# Nanobody substitutions against a Treponema acetyltransferase domain

The target was a GNAT acetyltransferase domain protein from Treponema. Its site combined the start of a helix, the loop before it and a neighbouring acidic turn between strands. All structures and outcomes here were computed, and none was measured at the bench.

Target sequence: MIFRAALPSDIRAIMDIESASFDAATRESEAVFLSRIEICENCFIVFEDVERHRICGYFSAEKWERIPDSDKAFSLEHDPVSSHRPAGSVLYLSSFALLPEYRGCGIGKKLFAQSVEHFSSGNPEVKTALLLVNEAWRGARHIYRKNGFSELRRIENFFAEDGVKTAGIIMTKAL

Starting nanobody (VHH) sequence: EVQLVESGGGVVQPGGSLRLSCVASRIDLDLQIMAWYRQTPGNQRDWLATIRDDGGGNYADSVKGRFTVSRDNAKNTVYLQMNSLRPEDTALYYCRDFEYGYWGQGTLVTVSS

A model of the two together, with the target as the first chain:
């Protein structure tokens, strides 16, 4: 499995992965993904299964000027075009997804680590990686801690799904 | 591969009770929030109940007071206790893990006189 910079022509494959990964309430639109591909050349990658000649995942990021003090800056409705700053020193890891058949075999953990290193190398002005994760996603939180992320703060009642409200945990890593 | 297997469905009279089980393999349920859903033909799956990793439960209004979720982490199993069953509870019942979104194949509950 290899990865490369996303192109606008990858949009159909990306939207297929998005539909397989998230319900309609949390899915982002095709227009938002096209924006993310276009605003930062070194911040959006796709994963290719070379043997099957298919795109099987993606990882998107944005560059921000600073870690926001406002919880609203992390909302699902934030606009990447307005948030992204080309000279930003904070790398916000916005979305990471694999097709279901590539999950649960440890490859996601490896791809996460390699992708963060790739983004860091391609954006030398970036000093901090930043992400937000559902507190209930204990598997993902474990992977992030193993990769040097630590909890910065919590946004209480940030997610509402299946009759449960959960916190969003903001995590950071010095790069 | 992760598998969720529901069981305990069957035919029961109105007012009766059933206990459904969801056994997981290759995923450790003590780290997971788990949910129960049901589906009638031609409709989307309806959320019924969620059991949190601390054992607390949340319920849809349609089943509150009649259904109870619980977990036995030693058996890697979650349960749905269904009491005071009604004909409108007839459906295929599914469990789902919160983080990864795996579904079981479902167990059929039929409530009829």
């Amino acid at each position: 499995m290899i990865f490369r910079a996303a192109l606008p022509s990858d949009i159909r494959a990306i939207m297929d992965i998005e539909s397989a990964s998230f319900d309609a309430a949390t899915r982002e639109s095709e227009a938002v993904f096209l924006s993310r591909i276009e605003i930062c050349e070194n911040c959006f990658i796709v994963f290719e299964d070379v043997e099957r000649h298919r795109i099987c995942g993606y990882f998107s990021a944005e560059k921000w000027e600073r870690i926001p003090d406002s919880d609203k800056a992390f909302s699902l409705e934030h606009d990447p075009v307005s948030s992204h700053r080309p000279a930003g020193s904070v790398l916000y890891l916005s979305s990471f997804a694999l097709l279901p058949e590539y999950r649960g075999c440890g490859i996601g953990k490896k791809l996460f680590a390699q992708s963060v290193e790739h983004f860091s190398s391609g954006n030398p002005e970036v000093k901090t990686a930043l992400l937000l994760v559902n507190e209930a996603w204990r598997g993902a939180r474990h992977i992030y801690r193993k990769n040097g992320f630590s909890e910065l703060r919590r946004i209480e009642n940030f997610f509402a799904e299946d009759g449960v409200k959960t916190a969003g945990i903001i995590m950071t890593k010095a790069l | 591969e992760v598998q969720l297997v529901e069981s305990g469905g069957g035919v029961v009279q109105p007012g009766g009770s059933l206990r459904l089980s969801c056994v997981a393999s290759r995923i450790d349920l003590d780290l997971q929030i788990m949910a129960w859903y049901r589906q009638t033909p031609g409709n989307q799956r309806d959320w019924l109940a969620t059991i949190r990793d601390d054992g607390g439960g949340n319920y849809a209004d349609s089943v509150k007071g009649r259904f109870t979720v619980s977990r036995d982490n030693a058996k890697n199993t979650v349960y749905l206790q269904m009491n005071s069953l009604r004909p409108e509870d007839t459906a295929l019942y599914y469990c789902r893990d919160f983080e990864y979104g795996y579904w079981g194949q479902g167990t059929l509950v039929t409530v009829s006189s």

Numbering runs sequentially along each chain rather than following an antibody scheme. Substitutions always refer to the binder, and each candidate was made from the baseline, the best design up to that point.

In the starting model, binder Tyr37, Trp47, Thr50, Arg96 and Phe98 surrounded target Asp162. Binder Leu31 and Asp53 met target Arg138, while CDR3 Glu99 hydrogen-bonded to the target backbone from Arg138 to Ala140.

## 1. Arg52Met

Applied to the baseline, Arg52Met was predicted to disfavor binding strongly. In CDR2, Arg52 had only grazed target Val164, yet the methionine variant could not be placed reliably on the target. So faint a contact does not explain the loss, although removing a positive charge near an acidic surface may have mattered.

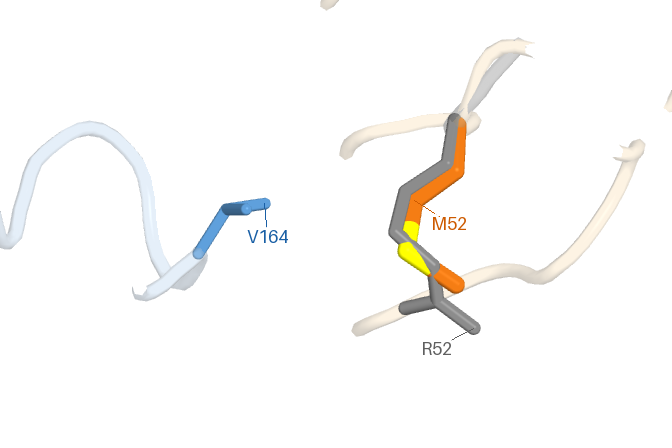
Arg52Met laid onto the baseline pose near target Val164, with the old side chain gray, the new one orange and target residues blue. Here and below, any dashes link polar atoms that lie close in one sampled model; the discussion ignores those that don't recur across predictions.

## 2. Phe98Ile

Predicted affinity after Phe98Ile stood far below that of the baseline. The CDR3 phenylalanine had rested against target Ala136, Glu161 and Asp162, and with isoleucine the binding geometry became uncertain. In this background, the smaller, branched side chain may have been unable to span the same surface.

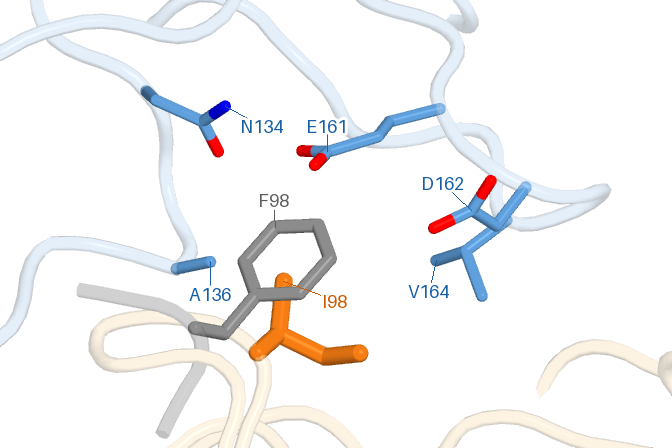
Phe98Ile near target Ala136, Glu161, Asp162 and Val164.

## 3. Leu31Pro + Thr50Tyr + Tyr102His

Relative to the baseline, Leu31Pro + Thr50Tyr + Tyr102His was expected to bind much worse. CDR1 Leu31 had leaned on target Arg138, and CDR3 Tyr102 had brushed target Arg103 and Gly104. CDR2 Thr50 had touched target Val164 and hydrogen-bonded to the Asp162 backbone. No dependable complex emerged. Proline could have distorted CDR1, or tyrosine crowded the acidic turn, but the effects were not separated.

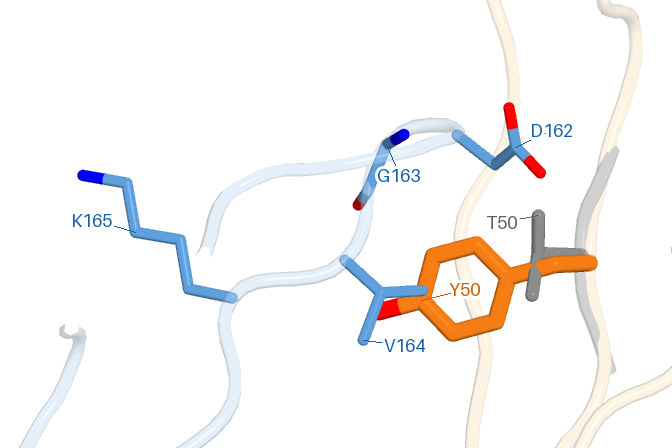
Thr50Tyr laid onto the baseline pose beside target Asp162, Gly163, Val164 and Lys165.

## 4. Arg96Tyr + Glu99Tyr

Against the baseline, the Arg96Tyr + Glu99Tyr variant lost heavily on computed affinity. Both CDR3 residues had made polar contacts: Arg96 formed salt bridges with target Glu161 and Asp162, and Glu99 bonded to the target backbone at the helix start. The variant had no credible docked arrangement. Neutral tyrosines probably suited neither the acidic turn nor the helix's exposed amide groups, which often welcome a carboxylate.

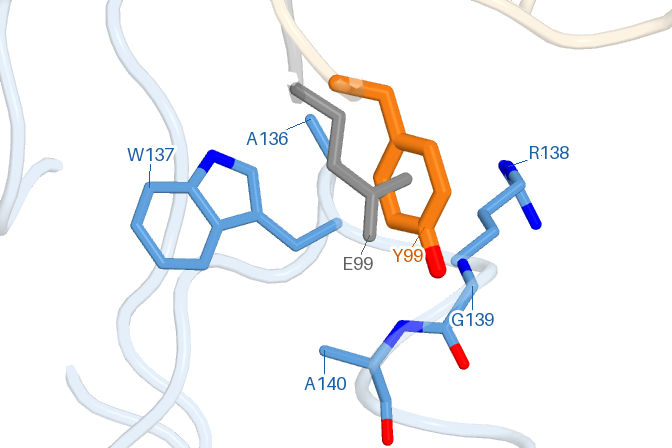
Glu99Tyr laid onto the baseline pose against target Trp137, Arg138, Gly139 and Ala140.

## 5. Ala35Ser + Phe98Lys

Swapped into the baseline, Ala35Ser + Phe98Lys impaired predicted binding. CDR1 Ala35 had been in marginal contact with target Asp162, and the variant's placement was unresolved. Despite the acids nearby, lysine may have been a poor replacement for the nonpolar ring against target Ala136, though serine could also have contributed.

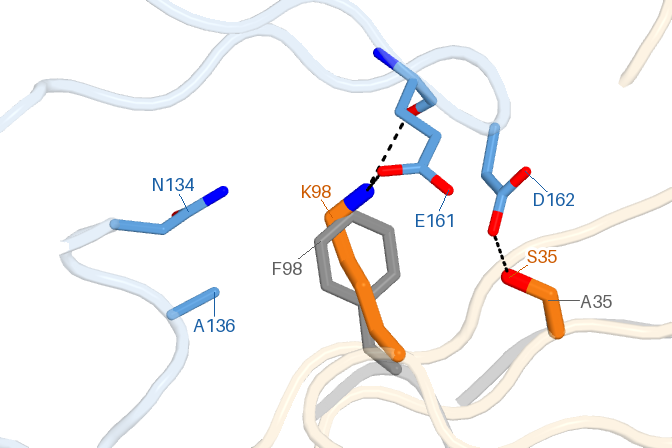
Phe98Lys and Ala35Ser near target Ala136, Glu161 and Asp162.

## 6. Leu31Arg + Ile33Phe + Asp53Glu

Applied to the baseline, Leu31Arg + Ile33Phe + Asp53Glu favored binding in the prediction. In CDR1, Phe33 kept isoleucine's contact with target Ala136 and also reached Thr166. In CDR2, the longer Glu53 formed a salt bridge with target Arg141, whereas aspartate had paired with Arg138. Arg31 brought a positive charge near target Arg138, ordinarily a liability. Added reach at positions 33 and 53 was a plausible explanation, but no substitution was isolated. All three entered the baseline.

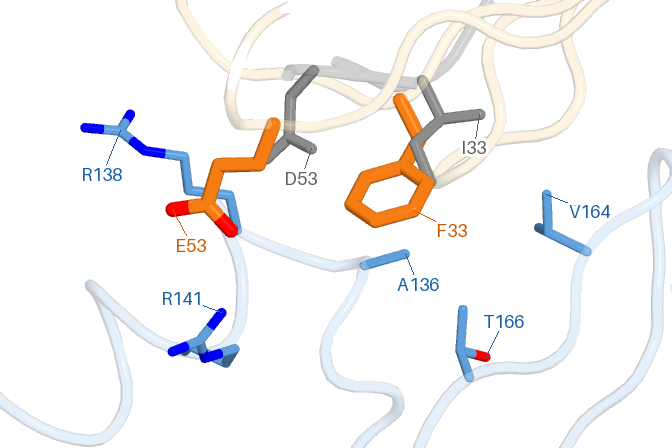
Ile33Phe and Asp53Glu with target Ala136, Arg138, Arg141 and Thr166.

## 7. Asn58Glu

Modelled affinity after Asn58Glu stood above that of the baseline. CDR2 Asn58 had lain against target Val164, while glutamate only skimmed Lys165. Elsewhere, binder Gln32 and the Asp28 backbone gained hydrogen bonds to target Arg138, and framework Tyr37 switched its hydrogen bond from the side chain of target Asp162 to its backbone. Binder Trp47 and Thr50 lost their packing with target Asp162 and Val164, respectively. The benefit may have come from this resettling more than from attraction to the lysine. Glu58 was carried forward.

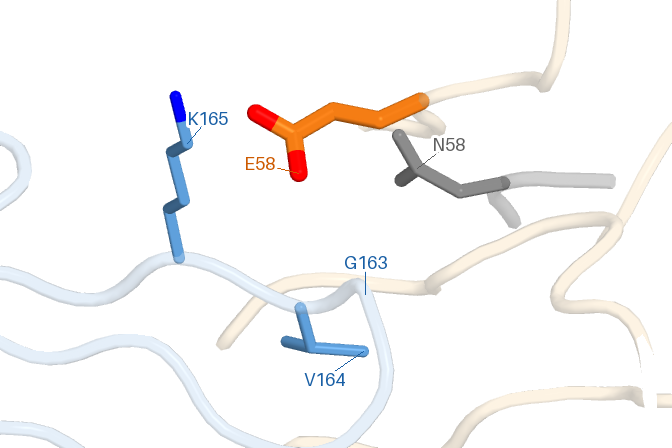
Asn58Glu beside target Gly163, Val164 and Lys165.

## 8. Asp30Leu

Relative to the baseline, Asp30Leu was predicted to bind worse. The backbone of CDR1 Asp30 had hydrogen-bonded to target Arg138. Leucine made no lasting contact, and binder Gln32 also lost its bond to that arginine. Since leucine has the same backbone groups, the aspartate side chain probably helped shape the loop or attract the arginine.

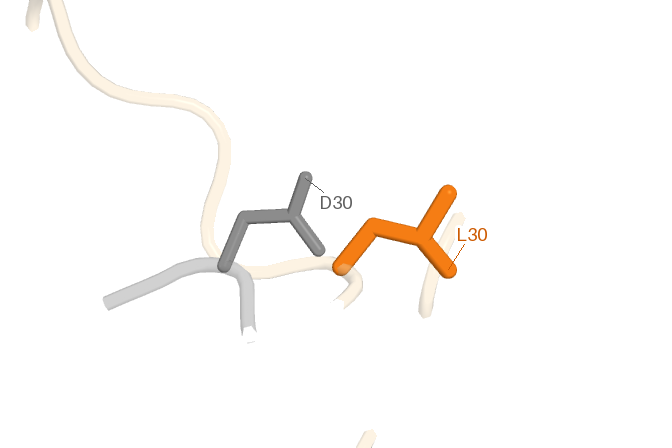
Asp30Leu, with no target residue close enough to be drawn.

## 9. Phe33Tyr + Thr50Ile + Phe98Leu

Against the baseline, Phe33Tyr + Thr50Ile + Phe98Leu lost by a wide margin on predicted affinity. Binder Phe33 had been seated against target Glu135, Ala136 and Thr166, and Phe98 against Glu161 and Val164. Binder Thr50 had scarcely reached Val164. The variant could not be docked with confidence. An extra hydroxyl on the snugly placed ring might have been costly, but either of the other substitutions could have been responsible.

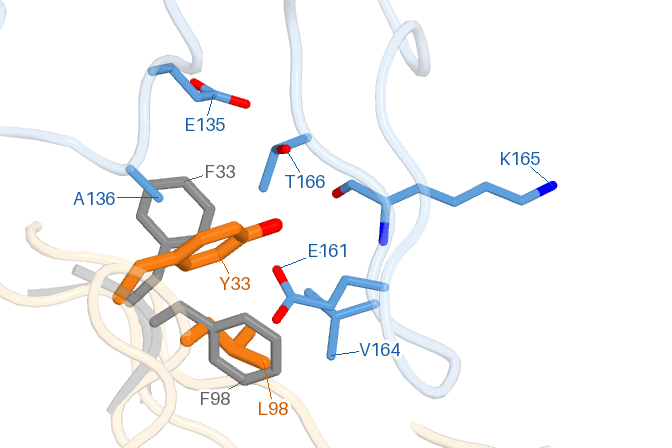
Phe33Tyr and Phe98Leu laid onto the baseline pose near target Glu135, Ala136, Glu161, Val164 and Thr166.

## 10. Arg31Glu + Glu99Asn

Swapped into the baseline, Arg31Glu + Glu99Asn sharply impaired modelled binding. Binder Glu99 had touched target Trp137, formed a salt bridge with Arg138 and bonded to the backbone of Arg138 and Gly139. No trustworthy pose remained. Shorter, neutral asparagine probably could not cap the helix as well, and reversing the charge at binder position 31, beside target Arg138, did not rescue the pair.

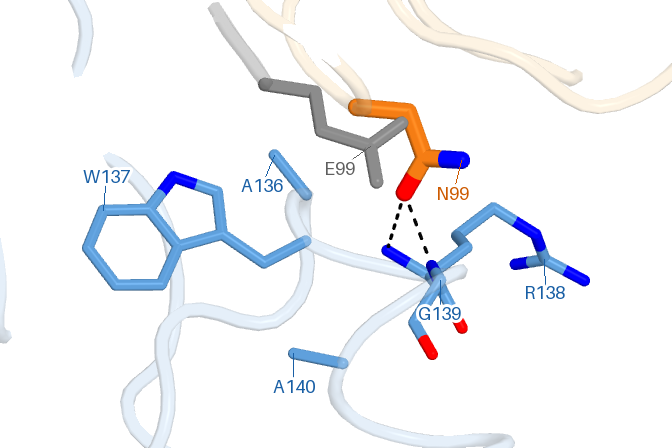
Glu99Asn beside target Trp137, Arg138, Gly139 and Ala140.

## 11. Arg31Leu + Gln32Glu + Gly101Arg

Applied to the baseline, Arg31Leu + Gln32Glu + Gly101Arg strongly disfavored computed binding. Binder Arg31 had sat near target Arg138, Gln32 had hydrogen-bonded to it, and CDR3 Gly101 had made no persistent contact. The variant's orientation was left undetermined. The contacts offered little explanation, since both CDR1 substitutions looked electrostatically helpful. Replacing the flexible glycine may have disturbed CDR3.

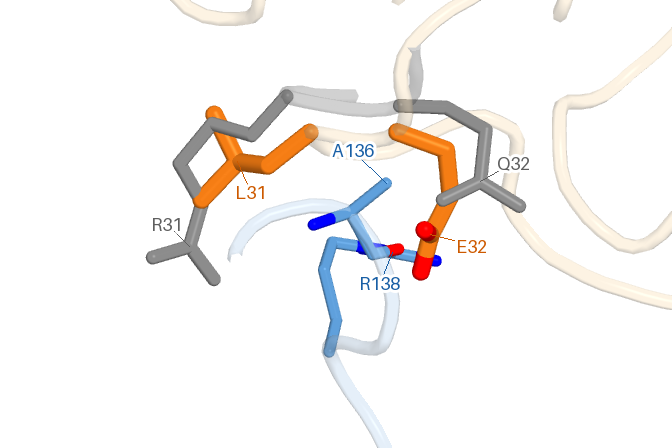
Gln32Glu and Arg31Leu laid onto the baseline pose near target Ala136 and Arg138.

## 12. Asp28Pro + Glu58Gly

Expected affinity after Asp28Pro + Glu58Gly stood below that of the baseline. CDR1 Pro28 only brushed target Arg138, losing aspartate's backbone hydrogen bond, and Gly58 gave up the light contact with target Lys165. Binder Arg31 gained packing against target Arg138, and Glu99 a bond to the Ala140 backbone, without offsetting the loss. Stiffening one loop, loosening another or removing negative charge could each have contributed.

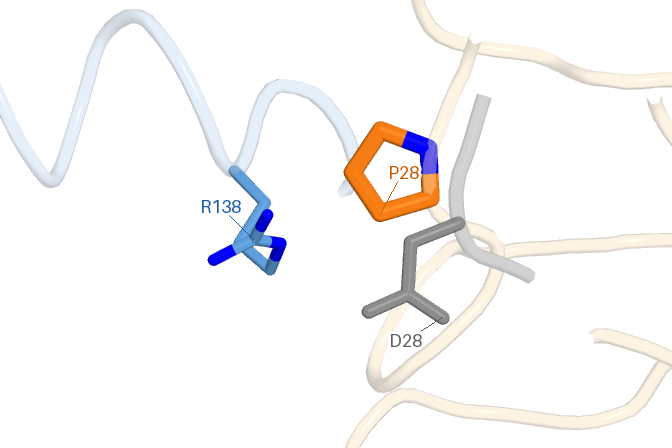
Asp28Pro beside target Arg138.

## 13. Gly57Thr + Phe98Ile

Relative to the baseline, Gly57Thr + Phe98Ile was predicted to bind better. Neither glycine nor threonine at CDR2 position 57 held a contact with the target. Ile98 nestled against target Ala136 and Val164, where phenylalanine had met Glu161 and Val164, and binder Glu99 gained contact with Ala136. Binder Arg96 lost its salt bridge to target Glu161, Trp47 its packing with Val164, and Asp28 its backbone bond to Arg138.

Phe98Ile alone had fared very poorly in candidate 2, so its effect apparently depended on context. The intervening substitutions, or Thr57 acting indirectly, may have let isoleucine settle on the nonpolar patch. Both substitutions joined the baseline.

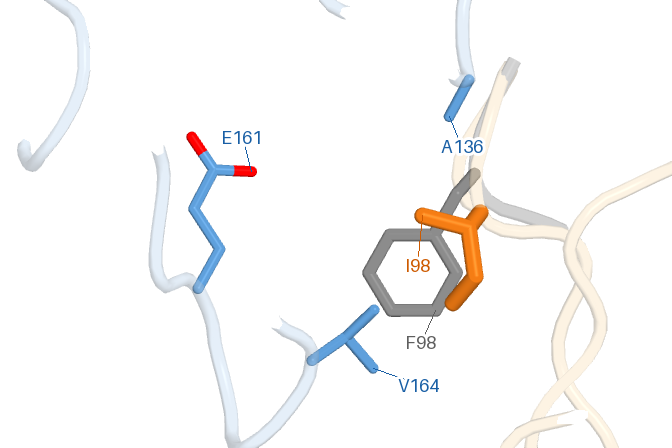
Phe98Ile with target Ala136, Glu161 and Val164.

## 14. Arg31Asp + Glu53Asp + Tyr100Phe

Against the baseline, the Arg31Asp + Glu53Asp + Tyr100Phe variant lost badly on modelled affinity. Binder Asp31 still touched target Arg138, and Asp53 kept the salt bridge to it but lost the one to Arg141. CDR3 Phe100 lost tyrosine's faint contact with target Gly139. The binder shifted, regaining starting contacts through Tyr37, Trp47 and Thr50 while Asp30 and Gln32 lost their bonds to target Arg138. Shortening residue 53 may have contributed, but it was not tested alone.

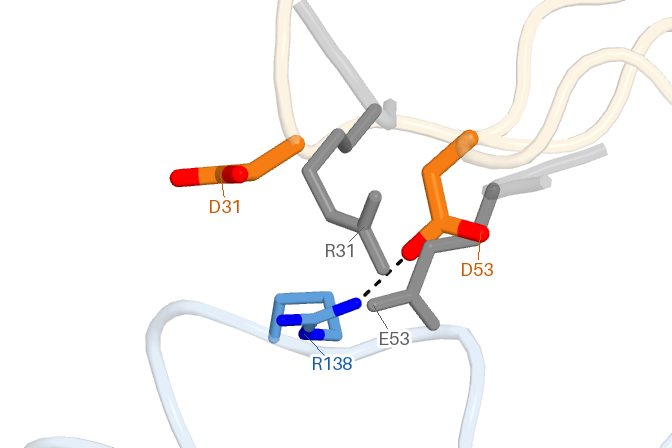
Glu53Asp and Arg31Asp near target Arg138, with the old binder laid onto the new pose.

## 15. Arg31Glu + Ile98Asp

Swapped into the baseline, Arg31Glu + Ile98Asp greatly weakened predicted binding. Binder Arg31 had lain along target Arg138, and Ile98 against Ala136 and Val164. No convincing complex was obtained. Aspartate would put a charge on that nonpolar patch, close to the acidic turn, although Glu31 may have shared the blame.

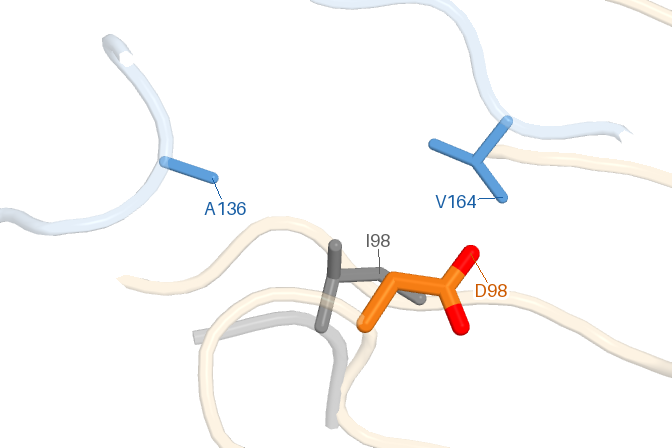
Ile98Asp laid onto the baseline pose beside target Ala136 and Val164.

## The final design and what the target wants

Candidate 13 was the best overall, carrying Leu31Arg + Ile33Phe + Asp53Glu + Gly57Thr + Asn58Glu + Phe98Ile. It was predicted to bind far better than the starting design, with moderate confidence in the interface.

Final sequence: EVQLVESGGGVVQPGGSLRLSCVASRIDLDRQFMAWYRQTPGNQRDWLATIREDGGTEYADSVKGRFTVSRDNAKNTVYLQMNSLRPEDTALYYCRDIEYGYWGQGTLVTVSS

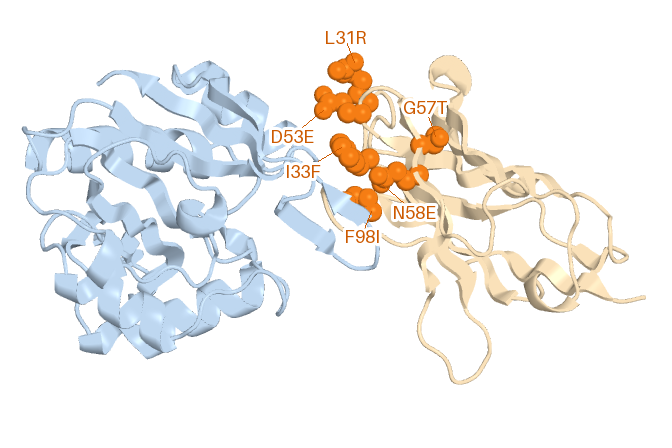
The whole final complex, with the target pale blue, the binder pale orange and side chains that differ from the start as orange spheres.

At the target helix, the predictions favored binder Glu99 capping the backbone and Glu53 reaching both Arg138 and Arg141, with Asp30 and Gln32 also holding Arg138. On the acidic side, they favored positive charges: binder Arg96 paired with target Asp162, and Arg52 finally paired with Glu135 and bonded to the Lys165 backbone. Framework Tyr37 and Trp47 cradled the target's Asp162–Gly163 turn.

Between these regions, the models favored nonpolar side chains around target Ala136: phenylalanine at binder position 33 and, depending on background, phenylalanine or isoleucine at 98. Glu58 helped, probably indirectly.

The predictions argued against methionine at binder position 52 and leucine at 30 and, from combined substitutions only, against a charge at 98 or removing the charge at 96 or 99. They also gave no support to simple charge matching at 31, since every candidate placing an acid there beside target Arg138 fared far worse, though always alongside other substitutions.